# Mutational analysis of a nanobody against a DUF167 protein

The target is a DUF167 domain-containing protein from Thermoflavifilum.

Target sequence: MQTTLTIHVHAPARQARYRWLDTSTLKMHVCAPREKGKANEQLIADLASHLHLNKQDIQMVSGHTSTLKRVILPLSLEEIHQRMP

Starting nanobody, numbered sequentially along the chain: QVQLQESGGGLVQAGGSLRLSCAASERLSSNFLVGWFRQGPGKEREFAAAILVSGGSTYYADSVKGRFTISRDNDKNTVYLQMNSLKPDDTAVYYCAATYGGDYEYLRDDDYYDYWGQGTQVTVSS

The predicted pose of the binder on its target:
């Protein structure tokens, strides 16, 4: 089962946090700076932590240089919301 | 990448008025929140006003309610802050800020905003 999420990223943030903007769209705050892919790596790490996945299970399919990103997760949307309410 | 540029700052006598403008480098969609923050001499940056692009809902710090009005142009690249009845305590650098995904709960928190202008100085003389 795979789900594609749209993620709007704020970086750098003083506190990591997230909230749902709709059923498949997240706003995420990451504490890493934007430079040199660091915010992308931190975003993947934060998602993996929340969802109990390995980082390699998460695929960023667009938005590597943009605040608007799309990622593919090996979970149903229901499972994602259970782990990230 | 949204870029913001403030203008309209300057020196004004107490009781006077100024209108600040915040020009965005691209059209802000309906899900944007735009805010004004200010930093007075020796003070931390503080919230002044915000507008949700979508409904035009506006929010103000208590210290500016009734004196400041935030608004935006329907052609949508510009947000304004009309500042009336200015006091010396309003002296500050004023920053425009914006973020996608407006949220009432966090609109006063400067850490919430993704994009920032360079600031414009407002000086209110007594």
């Amino acid at each position: 089962m795979q789900t594609t999420l749209t993620i709007h990223v704020h970086a750098p943030a003083r506190q990591a946090r997230y909230r749902w903007l709709d059923t498949s769209t997240l706003k995420m705050h990451v504490c890493a700076p934007r430079e040199k892919g660091k915010a992308n790596e931190q975003l993947i790490a934060d998602l993996a932590s929340h969802l109990h996945l390995n980082k390699q299970d998460i695929q960023m399919v667009s938005g590597h240089t943009s605040t608007l990103k799309r990622v593919i997760l090996p979970l149903s949307l229901e499972e994602i919301h259970q782990r990230m309410p | 990448q949204v870029q913001l540029q403030e203008s309209g700052g300057g020196l004004v006598q107490a009781g006077g008025s100024l209108r600040l403008s915040c020009a965005a480098s691209e059209r802000l969609s309906s899900n944007f929140l735009v805010g004004w923050f200010r930093q007075g001499p020796g003070k931390e940056r503080e919230f002044a006003a915000a507008i949700l692009v979508s409904g035009g809902s506006t929010y103000y710090a208590d210290s500016v309610k009734g004196r400041f009005t935030i608004s935006r142009d329907n052609d949508k690249n510009t947000v304004y802050l009309q500042m009336n009845s200015l006091k010396p305590d309003d002296t500050a650098v004023y920053y425009c800020a914006a973020t996608y995904g407006g949220d009432y709960e966090y609109l006063r928190d400067d850490d919430y905003y993704d994009y920032w202008g360079q600031g414009t100085q407002v000086t209110v003389s007594s």

All structures and binding effects described here are computational predictions, not measurements.

## 1. G102S/D109E/Y112R

In the binder's CDR3, G102 grazes target R19, D109 forms a salt bridge with target R14, and Y112 packs against target H29. G102S/D109E/Y112R makes for a worse predicted binder than the incumbent, the best design so far. No reliable pose emerges. An arginine may be unwelcome on this basic surface, but its effect is not isolated.

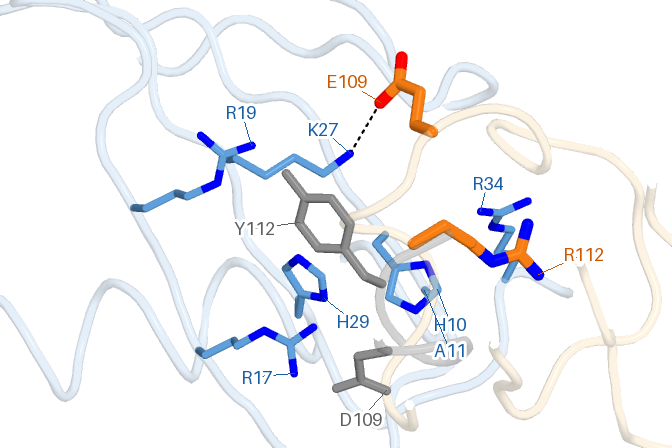
Binder Y112R and D109E near target R17, R19, K27 and H29, with old side chains gray, new ones orange and target residues blue. Each close-up shows one of several predicted models, with close polar atoms joined by dashes; the text counts only contacts that most of the models share.

## 2. Y100H

Binder Y100 rests on target H8 and L21, and its backbone hydrogen-bonds to target K27. The Y100H variant is predicted to bind worse. Its placement is uncertain, though the more polar histidine is plausibly a poorer partner for leucine.

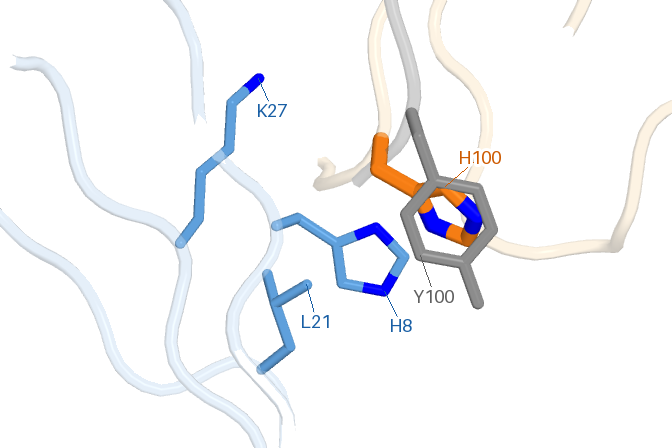
Binder Y100H with target H8, L21 and K27.

## 3. G101A

Binder G101 makes a backbone hydrogen bond to target R19. Were the binder to take on G101A, the expected result would be a loss of binding. With no dependable pose, one can only infer that the added methyl crowds the loop or restricts its backbone.

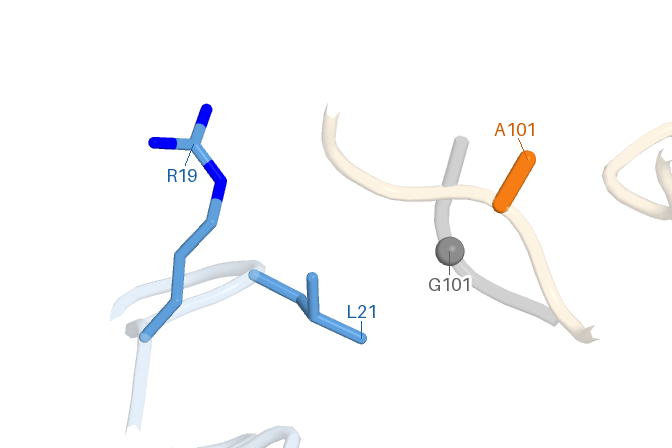
Binder G101A beside target R19 and L21.

## 4. D114N

Binder D114 hydrogen-bonds to target H10 and forms a salt bridge with target K27. With D114N, the binder is predicted to hold the target less firmly. The new contacts are unresolved, but asparagine keeps roughly the same shape without the charge, suggesting that the salt bridge matters.

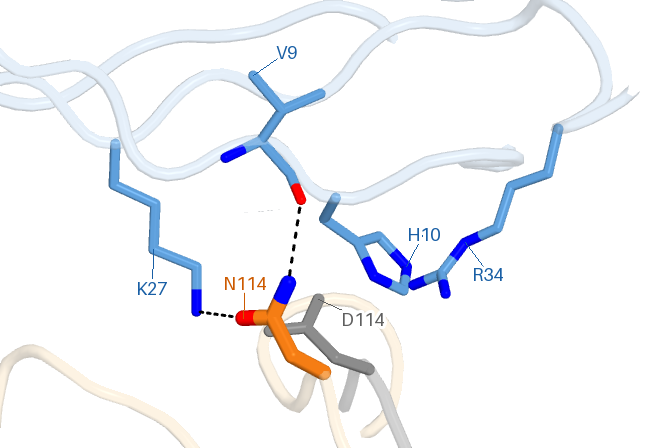
Binder D114N near target H10 and K27.

## 5. Y100F/D103E/D114N

Binder Y100 contacts target H8, L21 and K27, binder D103 packs and pairs its charge with target R19, and binder D114 links target H10 and K27. With Y100F/D103E/D114N, the modelled association seems to deteriorate. The complex cannot be placed reliably. D114N is unfavorable alone, so little can be concluded about its companions.

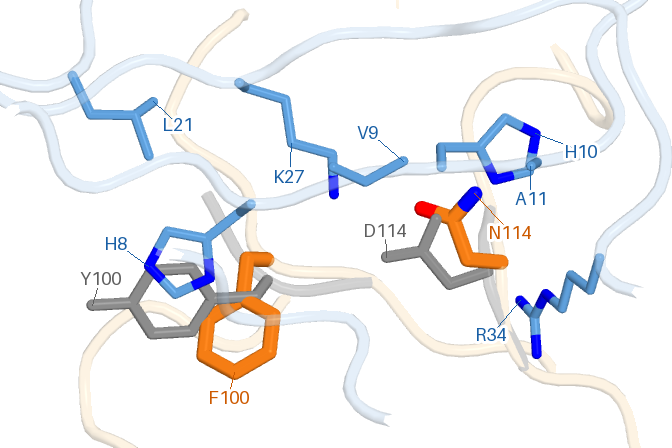
Binder D114N and Y100F, laid onto the incumbent's pose, near target H8, H10, L21 and K27.

## 6. D103S/D109T

Binder D103 and D109 form salt bridges with target R19 and R14, respectively. Given D103S/D109T, the model would expect diminished binding. The pose is in doubt. Losing negative charge opposite arginines could be responsible, although the two aspartates need not matter equally.

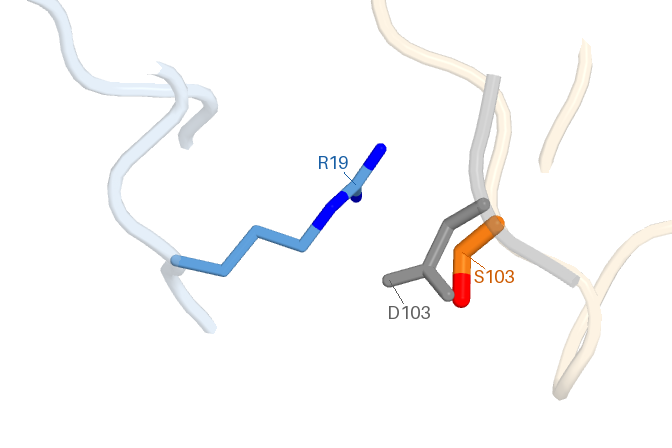
Binder D103S beside target R19.

## 7. D111P

Binder D111 packs on target A13 and R14, engages R14 through both a salt bridge and that residue's backbone, and uses its own backbone to hydrogen-bond to target H10. Against the target, D111P makes for a worse predicted binder. No trustworthy pose results. Proline lacks both the carboxylate and the backbone NH, which probably dismantles this network.

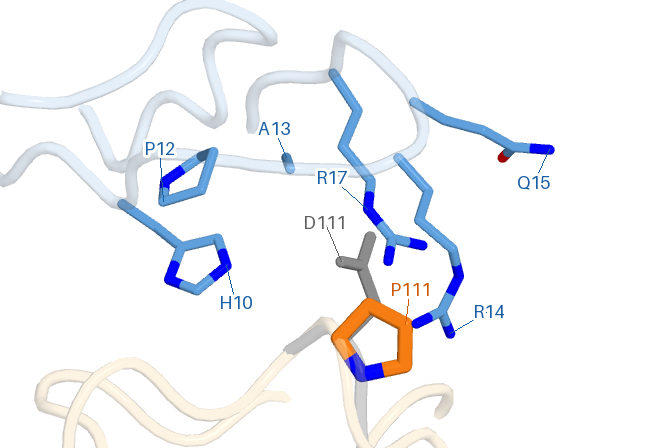
Binder D111P, laid onto the incumbent's pose, near target H10, A13 and R14.

## 8. D103F/Y113N

Binder D103 lies against target R19 in a salt bridge, while binder Y113 only brushes target H10. The D103F/Y113N variant is predicted to bind about as well as the incumbent, which is retained. Although the pose is unreliable, the result hints that the charge at binder position 103 is dispensable.

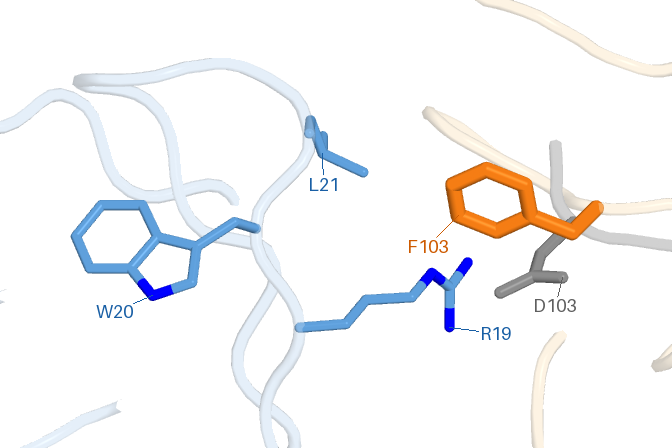
Binder D103F near target R19, W20 and L21.

## 9. G101L/D114Y

Binder G101 bonds to target R19 through its backbone, and binder D114 engages target H10 and K27. Adopting G101L/D114Y would be expected to weaken binding. No convincing complex is obtained, but the outcome agrees with steps 3 and 4, where enlarging the glycine and neutralizing the aspartate are each unfavorable.

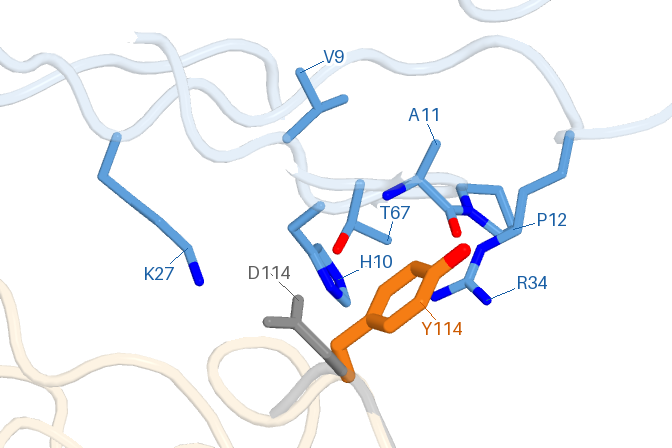
Binder D114Y, laid onto the incumbent's pose, near target H10, K27 and T67.

## 10. Y106W/Y112W/Y113W

Binder Y106 packs on target R17, binder Y112 packs on target H29, and binder Y113 grazes target H10. With Y106W/Y112W/Y113W, the binder is predicted to hold the target more firmly, and this variant becomes the incumbent.

Binder W106 now covers target R17 and R19. Binder W112 spreads over target R19, L21, K27 and H29, adding a backbone hydrogen bond to K27. Binder W113 remains marginal, and binder D103 stops packing on target R19. Broad indole rings suit the long side chains of arginine and lysine, which may explain the gain, though no mutation is tested alone.

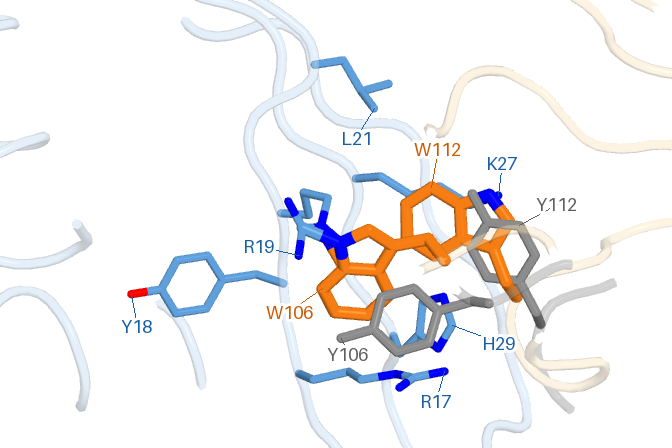
Binder Y112W and Y106W with target R17, R19, L21, K27 and H29.

## 11. Y100I/G102F

In the new incumbent, binder Y100 packs on target H8 and L21, and binder G102 lightly touches L21. With Y100I/G102F, the predicted association seems to improve greatly, and both mutations are carried forward.

Binder I100 packs on target H8, L21 and K27 and restores the backbone hydrogen bond to K27. Binder F102 gains a backbone hydrogen bond to target R19, while binder W112 leaves target L21. The compact, branched isoleucine may seat the loop more closely, but the credit belongs to the pair.

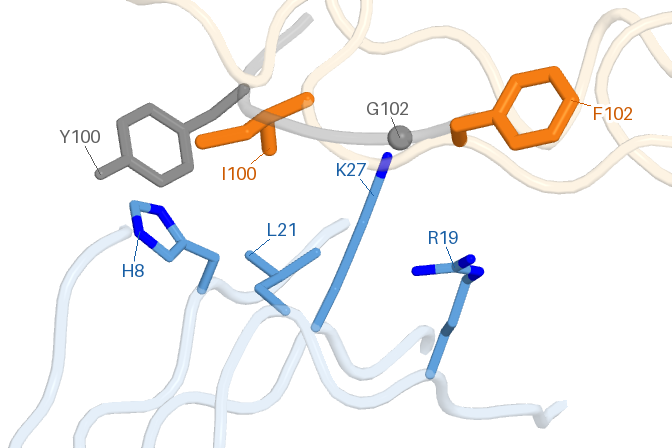
Binder Y100I and G102F with target H8, R19, L21 and K27.

## 12. D103A

Binder D103 still forms its salt bridge with target R19. Given D103A, the model would expect improved binding, and the variant becomes the incumbent. Binder A103 scarcely reaches target R19, which now pairs with binder E105. The salt bridge is thus handed over, perhaps to a better-placed carboxylate, consistent with the hint from step 8.

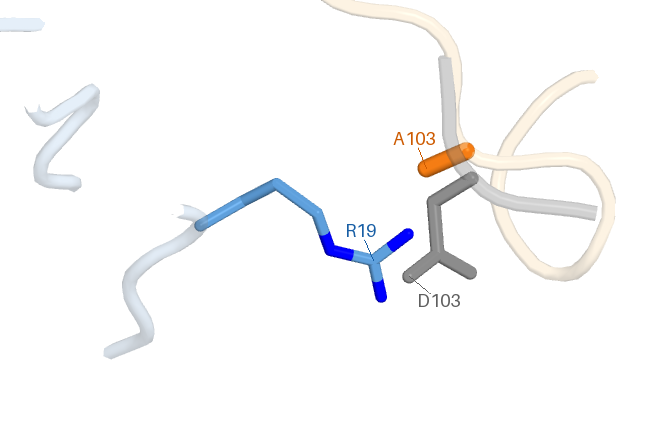
Binder D103A beside target R19.

## 13. A103E/D110Y/D111E

Binder A103 grazes target R19, and binder D110 forms a salt bridge with target R14. Binder D111 keeps its network with target H10, A13 and R14 and now also pairs with target R17. A103E/D110Y/D111E makes for a far worse predicted binder, with no credible pose. Glutamate may be too long for the network at 111, and tyrosine removes a charge at 110, but the causes cannot be separated.

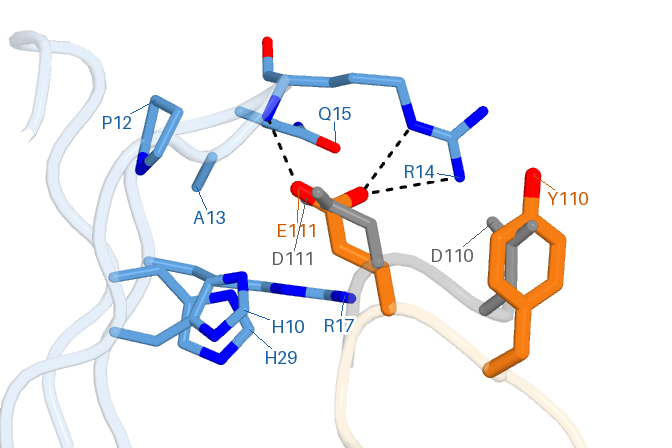
Binder D111E and D110Y near target H10, A13, R14 and R17.

## 14. N31V/D110P/W113L

Binder N31, in CDR1, skims target L21, binder D110 pairs with target R14, and binder W113 brushes target H10. The N31V/D110P/W113L variant is predicted to bind far worse.

None of the new residues keeps a steady contact. Binder I100 loses its packing on target L21 and K27, binder W106 moves from target R17 to K27, and binder W112 gains target R17 and Y18. This rearrangement might reflect proline removing a salt bridge and reshaping CDR3, although the other mutations may contribute.

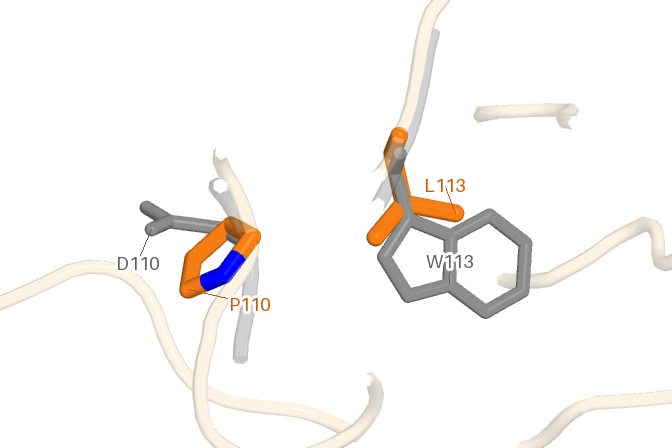
Binder D110P and W113L, with the old binder laid onto the new pose and no target residue near enough to draw.

## 15. T99I

Binder T99 hydrogen-bonds to target K27. Were the binder to take on T99I, the expected result would be a large loss of binding. The pose is indeterminate. Isoleucine keeps threonine's branching but is larger and has no hydroxyl, so a lost hydrogen bond or crowding is the likely cause.

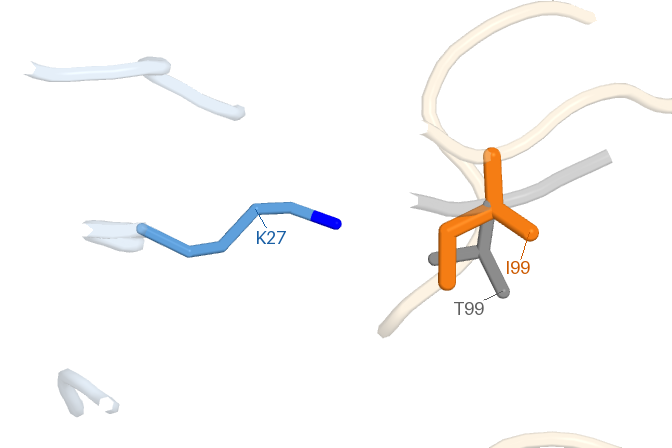
Binder T99I beside target K27.

## 16. I100L/W113Y

Binder I100 packs on target H8, L21 and K27, with a backbone hydrogen bond to K27, while binder W113 grazes target H10. With I100L/W113Y, the binder is predicted to hold the target less firmly. Binder L100 keeps the other contacts but no longer packs on target K27, and binder Y113 remains peripheral. Isoleucine's branching may fit better, though an effect at 113 is not excluded.

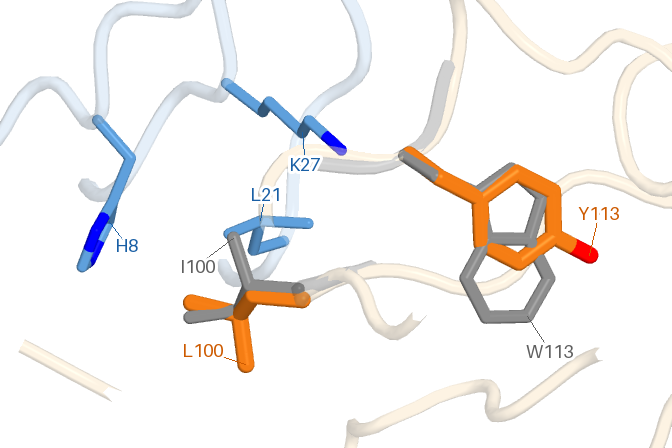
Binder I100L and W113Y, with target H8, L21 and K27.

## The final design and what the target favors

The best design is the incumbent from step 12, carrying Y100I/G102F/D103A/Y106W/Y112W/Y113W. It is predicted to bind far better than the starting nanobody, through a confidently modelled interface.

Final sequence: QVQLQESGGGLVQAGGSLRLSCAASERLSSNFLVGWFRQGPGKEREFAAAILVSGGSTYYADSVKGRFTISRDNDKNTVYLQMNSLKPDDTAVYYCAATIGFAYEWLRDDDWWDYWGQGTQVTVSS

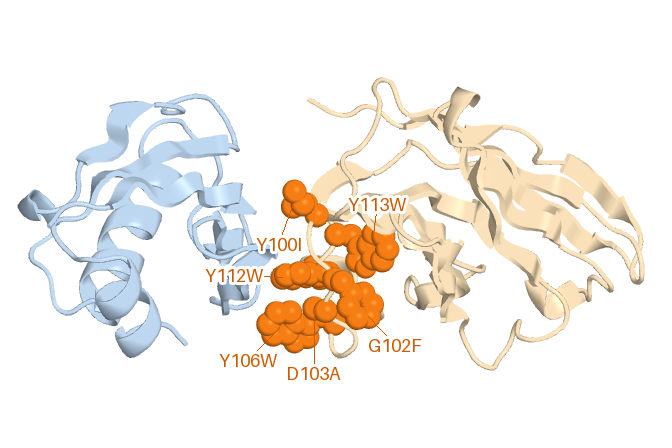
The final complex, with the target pale blue, the binder pale orange and the mutated side chains as orange spheres.

The predictions favor a CDR3 that meets this basic surface with well-placed acids and nonpolar packing. Binder D109, D110 and D111 gather at target R14, with D109 and D111 also reaching target R17. Binder E105 pairs with target R19, allowing alanine at 103, while binder T99 and D114 offer a hydroxyl and a carboxylate to target K27.

For packing, the favored combination has isoleucine at binder position 100 against target H8, L21 and K27, and tryptophans at 106 and 112 across target R17, R19, K27 and H29. Binder F102 and W113 accompany predicted gains, but their individual value is unknown.

Single mutations argue against isoleucine at binder position 99, histidine at 100, alanine at 101, proline at 111 and asparagine at 114. Replacing the aspartates at 109 and 110 also appears risky, though that evidence comes only from combined mutations.